Target: Putative ubiquitin, from Mesangiospermae (the sequence may be one domain of it)

Target sequence: MMLIFIKTMESKVIPLRVKSSDTIDSVKEKIFDKEKYQVNDQRLIFSGKQLDDCQTIANYNIQEKSTIHLILRTIGD

Starting binder, a nanobody numbered sequentially along the chain: QVQLVESGGGLVQAGGSLRLSCAASGYTDSIFRMGWFRQAPGKEREGVAAMFLYDGGALYADSVKGRFTISRDKGKNTVYLQMDSLKPEDTATYYCAALVLTDDDELSYQWGQGTQVTVSS

Computed backbone of the complex, before any changes:
Amino acid sequence: MMLIFIKTMESKVIPLRVKSSDTIDSVKEKIFDKEKYQVNDQRLIFSGKQLDDCQTIANYNIQEKSTIHLILRTIGD
Amino acid sequence: QVQLVESGGGLVQAGGSLRLSCAASGYTDSIFRMGWFRQAPGKEREGVAAMFLYDGGALYADSVKGRFTISRDKGKNTVYLQMDSLKPEDTATYYCAALVLTDDDELSYQWGQGTQVTVSS
Repeated sequence: MMLIFIKTMESKVIPLRVKSSDTIDSVKEKIFDKEKYQVNDQRLIFSGKQLDDCQTIANYNIQEKSTIHLILRTIGD
Repeated sequence: QVQLVESGGGLVQAGGSLRLSCAASGYTDSIFRMGWFRQAPGKEREGVAAMFLYDGGALYADSVKGRFTISRDKGKNTVYLQMDSLKPEDTATYYCAALVLTDDDELSYQWGQGTQVTVSS
């Protein structure tokens, strides 16, 4: 388990515990469980790249205490 | 820093069409989303349409779906809003907005100056 940080456009920071083997889709489910942002509305960005749902944390070389940006797919945000 | 230049506003009769454009310049590699908000007198600013620049996905407010289309120039950070079947209720100042990741690692909007759209009955 590693600690990562999800950062939203309002500068909100959401700490998450993840495994390197977790898929990006499963990370979005953890965000939904914690914050109630619908999975289909979530877009995750790391190192300027949009993360693909089928890839793992390890595939992107995301490390302990990394920051991942969350962009919500909603019209008012 | 990103600068936005809007154009295409004006006066049109109900049922008519207008096309707005927004050209972004400056540090445009940091733009993740471009789109349009509008504000009518006495109302809060509301989102109208947005485009995600990485995948070209578009998003629309329910009040404009089927009437407005957001698009972009290939290889440029210019977006367009084609507004068809305009109604008096669409009368507002329209603002281009770009969602950028700043050097301080913050997501924030950069705003255009606004362009007036007036739809007469």

Every structure and binding effect described here is a computed estimate, not a measurement, and only experiments could confirm it.

## Variant 1: L99I

Residue 99 lies in CDR3, the longest of the nanobody's three binding loops. The mutation L99I swaps leucine for isoleucine, an equally greasy side chain of the same size that branches closer to the backbone. The starting design has no reliably predicted arrangement on the target, so no contacts can be assigned to the binder's Leu99.

The mutation is predicted to be helpful, and it is carried forward into the working design. The modelled complex now settles into a defined pose, with the binder's Ile99 resting against Met9 and Ile71 of the target. A greasy side chain suits these two greasy neighbours, but that would be true of leucine as well, so the contacts alone don't explain the gain.

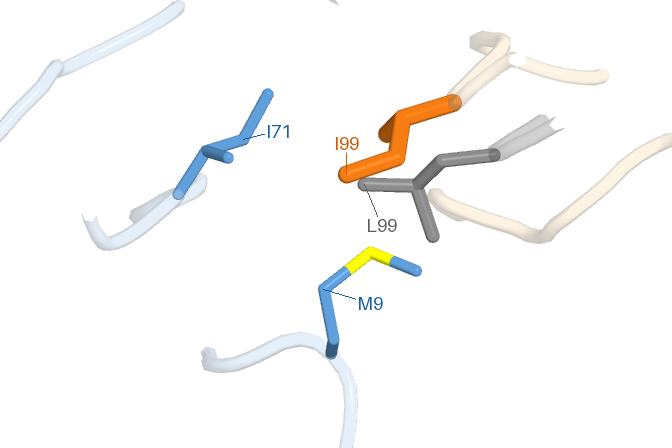
Close-up of L99I with target residues Met9 and Ile71; the old side chain is gray, the new one orange and the target's residues blue. The close-ups each come from a single predicted structure, whose polar contacts are dashed; only those that persist from model to model count as bonds in the text.

## Variant 2: Y54R

Residue 54 is in CDR2. In the working design, the binder's Tyr54 packs against the target's Gln50. Y54R replaces this aromatic ring with a long, positively charged side chain.

This change is expected to help, and it joins the working design. The binder's Arg54 still packs against Gln50, and its side chain adds a hydrogen bond to that residue's backbone and a salt bridge with the target's Asp52. Elsewhere, the binder's Leu101 gives up its packing against His69. The likely reason for the gain is charge: arginine can pair with the acidic Asp52, and tyrosine cannot.

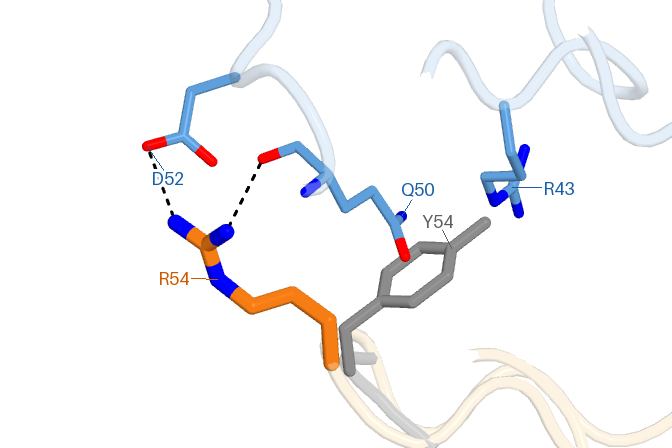
Close-up of Y54R with target residues Arg43, Gln50 and Asp52.

## Variant 3: F52R

Also in CDR2, the binder's Phe52 packs against the target's Arg43, Ile71 and Arg73. F52R puts a positive charge where the aromatic ring was.

The mutation is predicted to be very harmful, and the working design keeps Phe52. The model no longer finds a dependable pose, so there are no new contacts to report. A plausible cause is repulsion, since the new arginine would sit near two arginines of the target.

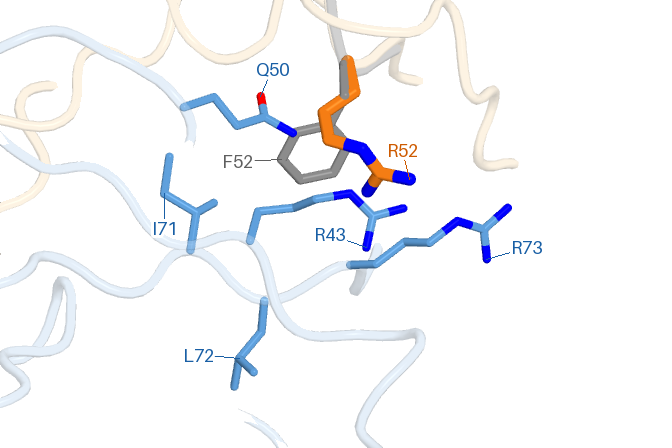
Close-up of F52R, laid onto the working design's pose, with target residues including Arg43, Ile71 and Arg73.

## Variant 4: R33N

Residue 33 belongs to CDR1. The side chain of the binder's Arg33 hydrogen-bonds to the target's backbone at Leu72 and Thr74. R33N installs asparagine, which is still polar but much shorter and uncharged.

A large loss is predicted, and Arg33 stays. The modelled complex loses its defined pose. Asparagine can form hydrogen bonds too, so its shorter reach may be what matters.

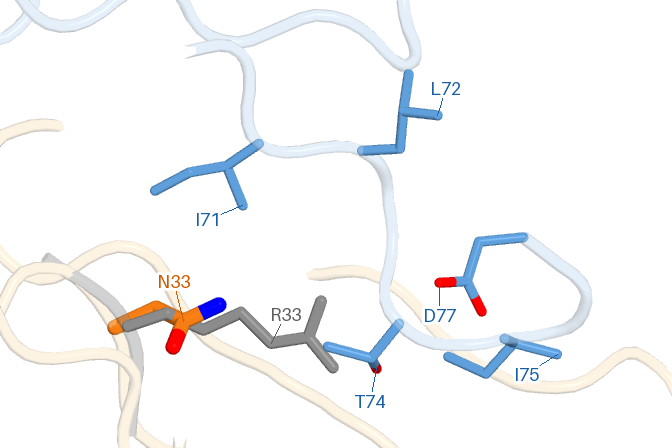
Close-up of R33N with target residues including Leu72 and Thr74.

## Variant 5: L59P

Near the end of CDR2, the binder's Leu59 packs against Arg73, Thr74 and Ile75 of the target. L59P substitutes proline, a smaller and more rigid residue.

The mutation is expected to hurt, and it is not kept. Pro59 still touches Arg73 and Ile75 but no longer Thr74. Around it, the binder's Arg54 loses both its hydrogen bond to Gln50 and its salt bridge with Asp52, and the backbone of Ala58 loses its hydrogen bond to Arg73. New contacts from Asp55 to Arg43 and from Asp105 to His69 do not make up the difference. Proline's smaller greasy surface probably covers this patch less well.

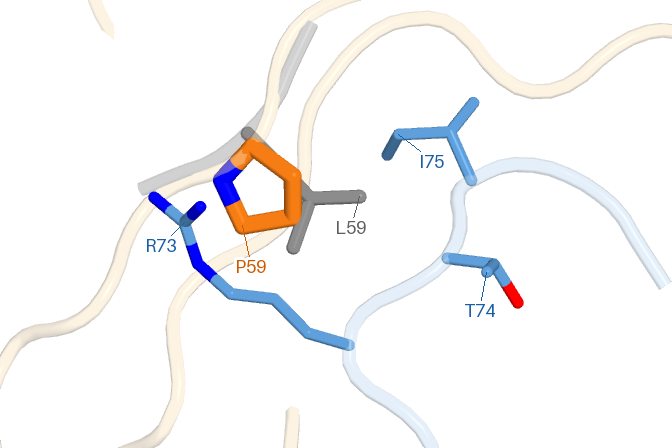
Close-up of L59P with target residues Arg73, Thr74 and Ile75.

## Variant 6: D105T

In CDR3, the binder's Asp105 uses its backbone, not its side chain, to hydrogen-bond to the target's His69. D105T removes the negative charge and leaves a small polar side chain.

This variant is predicted to be harmful, so aspartate remains. Thr105 makes only slight contact with Lys7 and His69. The binder's Leu101 gains packing against His69, but Arg54 loses its hydrogen bond to Gln50 and its salt bridge with Asp52. One possible factor is the loss of a negative charge close to the target's positively charged Lys7.

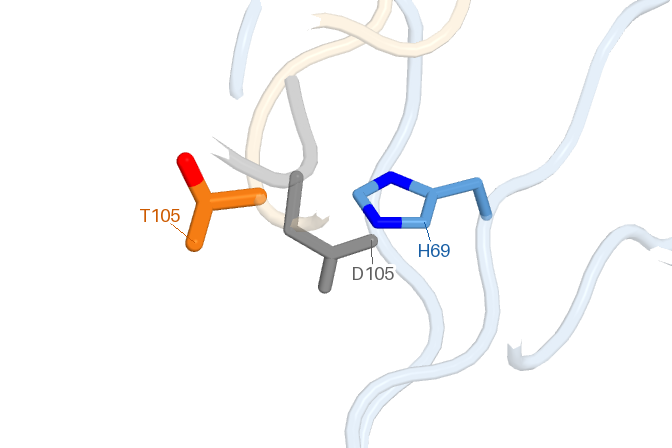
Close-up of D105T with target residue His69.

## Variant 7: L59R

This variant returns to the binder's Leu59 and its packing against Arg73, Thr74 and Ile75. L59R trades the greasy side chain for a longer, positively charged one.

The expected harm is large, and Leu59 is retained. No trustworthy pose emerges from the model. The new charge would lie close to the target's Arg73, so repulsion, which proline at this position would not cause, is a reasonable suspect.

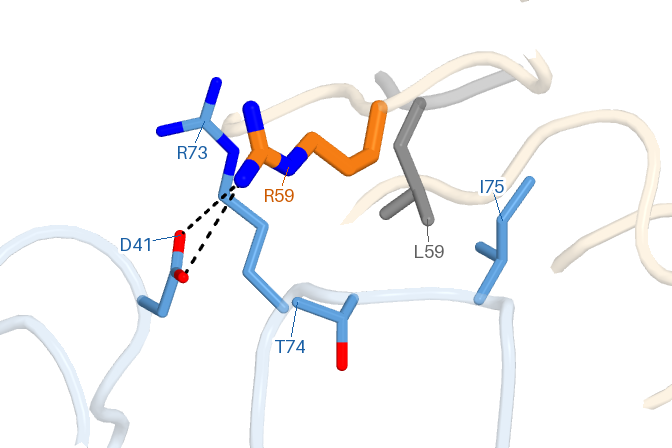
Close-up of L59R with target residues Asp41, Arg73, Thr74 and Ile75.

## Variant 8: R54D

The binder's Arg54 now packs against Gln50, hydrogen-bonds to its backbone and forms a salt bridge with Asp52. R54D reverses the charge at this position.

The mutation is expected to hurt, and the working design is unchanged. Asp54 keeps only the packing against Gln50. Two acidic side chains, one from the binder and one from the target, now face the same small region, and they should repel each other rather than pair.

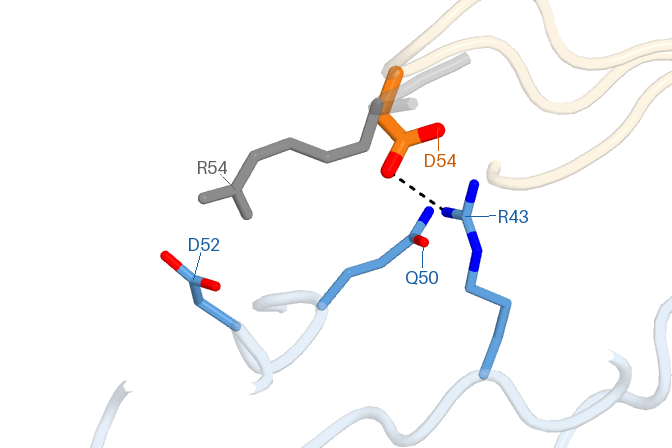
Close-up of R54D with target residues Arg43, Gln50 and Asp52.

## Variant 9: R54P

At the same position, R54P replaces the arginine, with its contacts to Gln50 and Asp52, by a compact, uncharged proline.

Here the predicted harm is large, and Arg54 stays in place. The model cannot settle on a pose. Proline has no charge to offer Asp52, and its rigidity may also disturb the loop, though without a reliable pose this remains a guess.

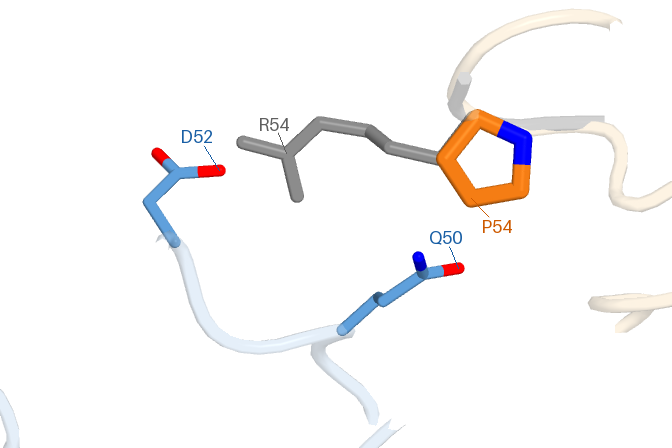
Close-up of R54P, laid onto the working design's pose, with target residues Gln50 and Asp52.

## Variant 10: F52Y

The binder's Phe52, which packs against Arg43, Ile71 and Arg73, is changed again. F52Y keeps the aromatic ring and adds a single hydroxyl group.

Small as it looks, the mutation is predicted to be very harmful, and phenylalanine is kept. The defined pose disappears. The added polar group may be poorly accommodated in a contact that includes the greasy Ile71, but the size of the effect is hard to explain from the contacts.

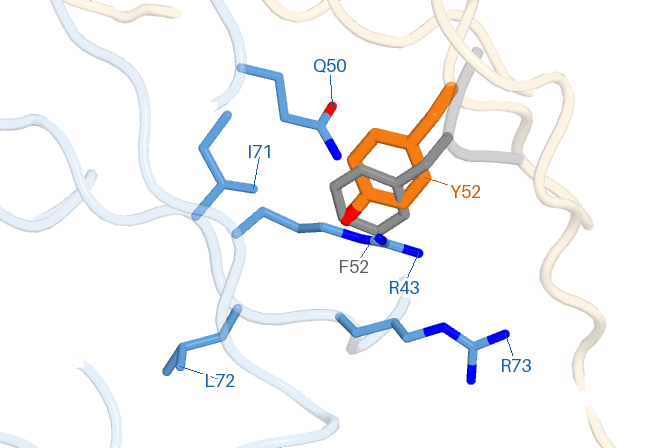
Close-up of F52Y with target residues including Arg43, Ile71 and Arg73.

## Variant 11: R33F

R33F takes the binder's Arg33, whose side chain hydrogen-bonds to the backbone of Leu72 and Thr74, and puts a greasy aromatic ring in its place.

The variant is expected to hurt badly, and Arg33 is kept. Again, no dependable pose is predicted. Phenylalanine's side chain cannot form the hydrogen bonds that arginine makes here, which fits the outcome.

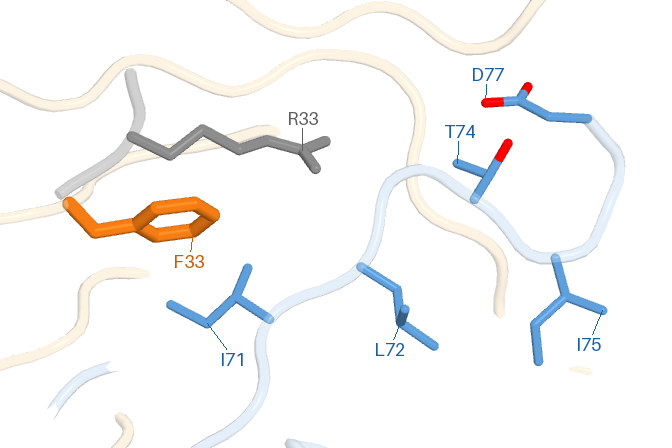
Close-up of R33F with target residues including Leu72 and Thr74.

## Variant 12: R54H

R54H tests histidine in place of the binder's Arg54, which contacts Gln50 and pairs with Asp52. Histidine is shorter than arginine and often uncharged at neutral pH.

The mutation is predicted to be harmful, and it is not adopted. His54 still packs against Gln50, but the hydrogen bond and the salt bridge are gone. Meanwhile, the binder's Leu101 and Asp105 both pack against the target's His69, and Asp105 also hydrogen-bonds to it. These gains seem not to compensate for the lost charge pairing with Asp52.

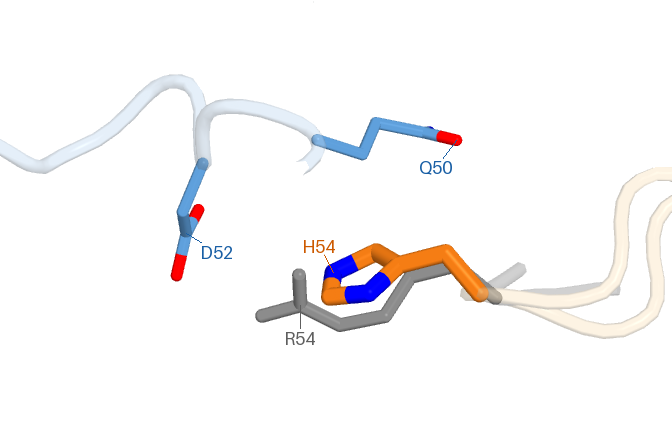
Close-up of R54H with target residues Gln50 and Asp52.

## Variant 13: F52W

F52W enlarges the aromatic side chain at binder position 52, where phenylalanine packs against Arg43, Ile71 and Arg73.

This change is expected to hurt, and Phe52 remains. Trp52 holds on to Arg43 and Ile71 but not Arg73. The binder's Arg33 also loses its hydrogen bond to the backbone of Leu72, and the backbone of Ala58 loses its bond to Arg73. The bulkier ring may shift its surroundings slightly, at the expense of these neighbours.

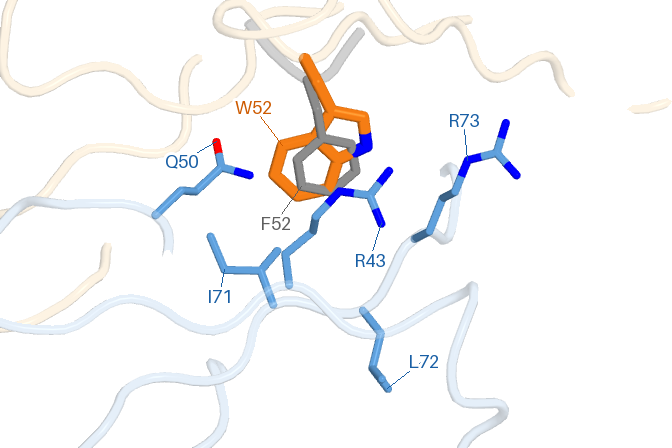
Close-up of F52W with target residues including Arg43, Ile71 and Arg73.

## Variant 14: L107F

In CDR3, the binder's Leu107 packs against Met9, His69 and Ile71 of the target. L107F keeps the position greasy but introduces a larger, flat ring.

The mutation is predicted to be very harmful, so leucine stays. The model loses its defined pose. Since both residues are greasy, the difference in size and shape is the likelier problem.

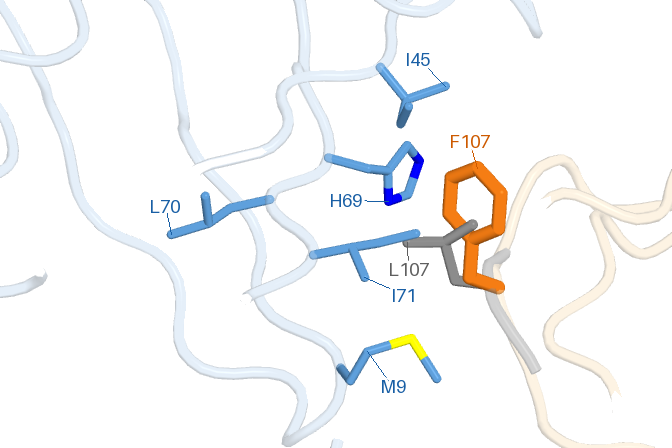
Close-up of L107F with target residues including Met9, His69 and Ile71.

## Variant 15: E106D

The binder's Glu106, also in CDR3, forms a salt bridge with the target's Lys7. E106D preserves the negative charge on a slightly shorter side chain.

The mutation is predicted to be harmless, with essentially no change in binding. With nothing gained, the working design keeps glutamate. Asp106 forms the same salt bridge with Lys7, which suggests that the charge matters more here than the exact length.

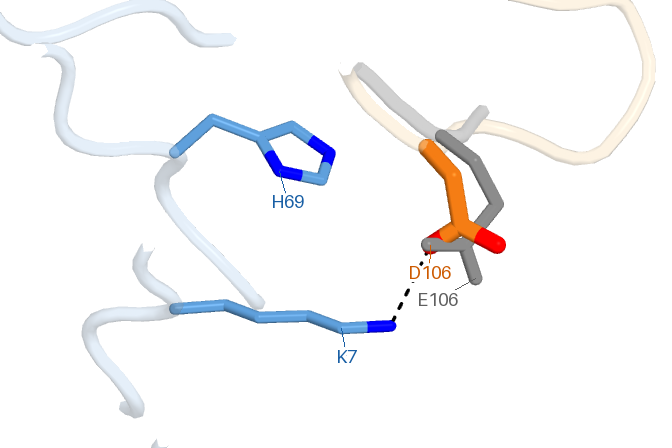
Close-up of E106D with target residues Lys7 and His69.

## Variant 16: F32E

In CDR1, the binder's Phe32 packs against the target's Ile45 and Gly48. F32E replaces the aromatic ring with a negatively charged side chain.

Severe harm is predicted, and Phe32 is retained. No reliable pose survives. A charged group is a poor partner for the greasy Ile45, which probably accounts for at least part of the loss.

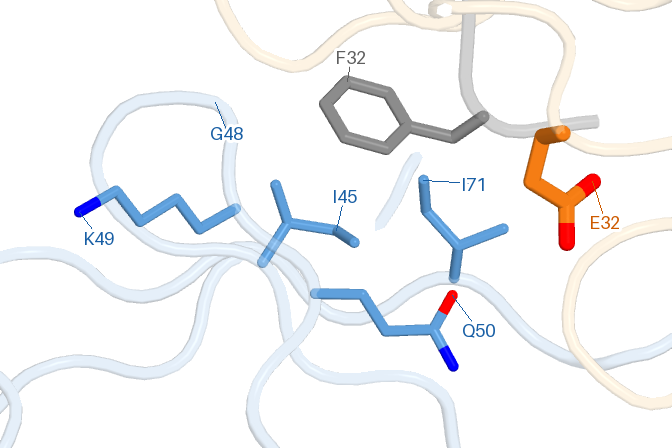
Close-up of F32E with target residues including Ile45 and Gly48.

## Variant 17: I99L

I99L restores the starting leucine at position 99, now alongside Arg54. The binder's Ile99 packs against Met9 and Ile71.

The reversal is expected to hurt, and isoleucine is kept. Leu99 touches the same two target residues, so the listed contacts do not explain the difference. The side chain's shape may matter, but that is only a possibility.

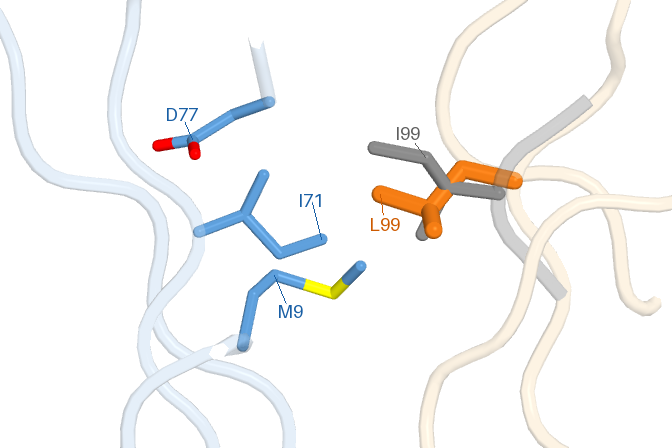
Close-up of I99L with target residues Met9, Ile71 and Asp77.

## Variant 18: G57D

Residue 57 is in CDR2, close to the target's Arg43 and Arg73. Glycine has no side chain, and the binder's Gly57 makes no steady contact with the target. G57D adds a short, negatively charged one.

The mutation is predicted to be very helpful, and it enters the working design. Asp57 forms salt bridges with both Arg43 and Arg73 and packs against Arg73. The binder's Asp55 gives up its own salt bridge with Arg43, while in the framework Phe37 now packs against the target's Asp77 and Arg45 forms a salt bridge with it. Opposite charges meeting at the two target arginines offer the simplest explanation.

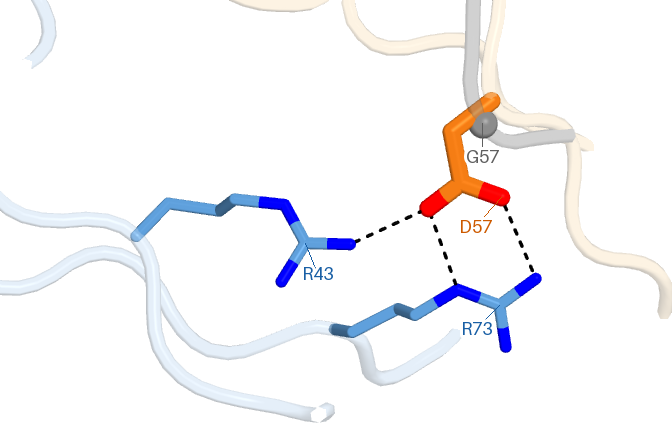
Close-up of G57D with target residues Arg43 and Arg73.

## The final design

The best design overall is this last one, which carries L99I, Y54R and G57D. It is predicted to bind far better than the starting design, and its modelled pose is well defined.

Final binder: QVQLVESGGGLVQAGGSLRLSCAASGYTDSIFRMGWFRQAPGKEREGVAAMFLRDGDALYADSVKGRFTISRDKGKNTVYLQMDSLKPEDTATYYCAAIVLTDDDELSYQWGQGTQVTVSS

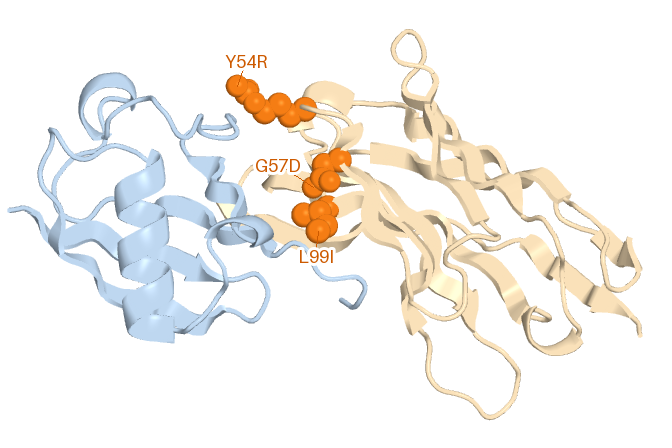
The whole final complex, with the target pale blue, the binder pale orange and the side chains that differ from the start shown as orange spheres.

## What this target wants from a binder

The predictions favor a binder that matches greasy patches with well-sized greasy side chains and meets each charge with its opposite. Around the target's Met9, His69 and Ile71, they favor isoleucine at binder position 99 and leucine at 107. The preference for isoleucine over leucine appears in both directions, although the contacts don't explain it.

Position 52 calls for phenylalanine: tyrosine, tryptophan and arginine are all predicted to be worse. Phenylalanine at 32 suits the area around Ile45 and Gly48, where glutamate does not. Leucine at 59 covers Arg73, Thr74 and Ile75 better than proline or arginine.

Charge pairing matters just as much. Arginine at 54 complements Asp52 and is favored over tyrosine, aspartate, proline and histidine. Aspartate at 57 answers Arg43 and Arg73, while an acid of either length at 106 serves Lys7. Arginine at 33 reaches the backbone of Leu72 and Thr74, and neither asparagine nor phenylalanine replaces it. Aspartate at 105 is favored over threonine, the only alternative tried.

What the predictions advise against is added positive charge near Arg43 and Arg73, negative charge beside Asp52 or Ile45, and proline at 54 or 59. The framework contacts from Phe37 and Arg45 to Asp77 appear along with G57D but are never tested on their own, so their separate value remains open.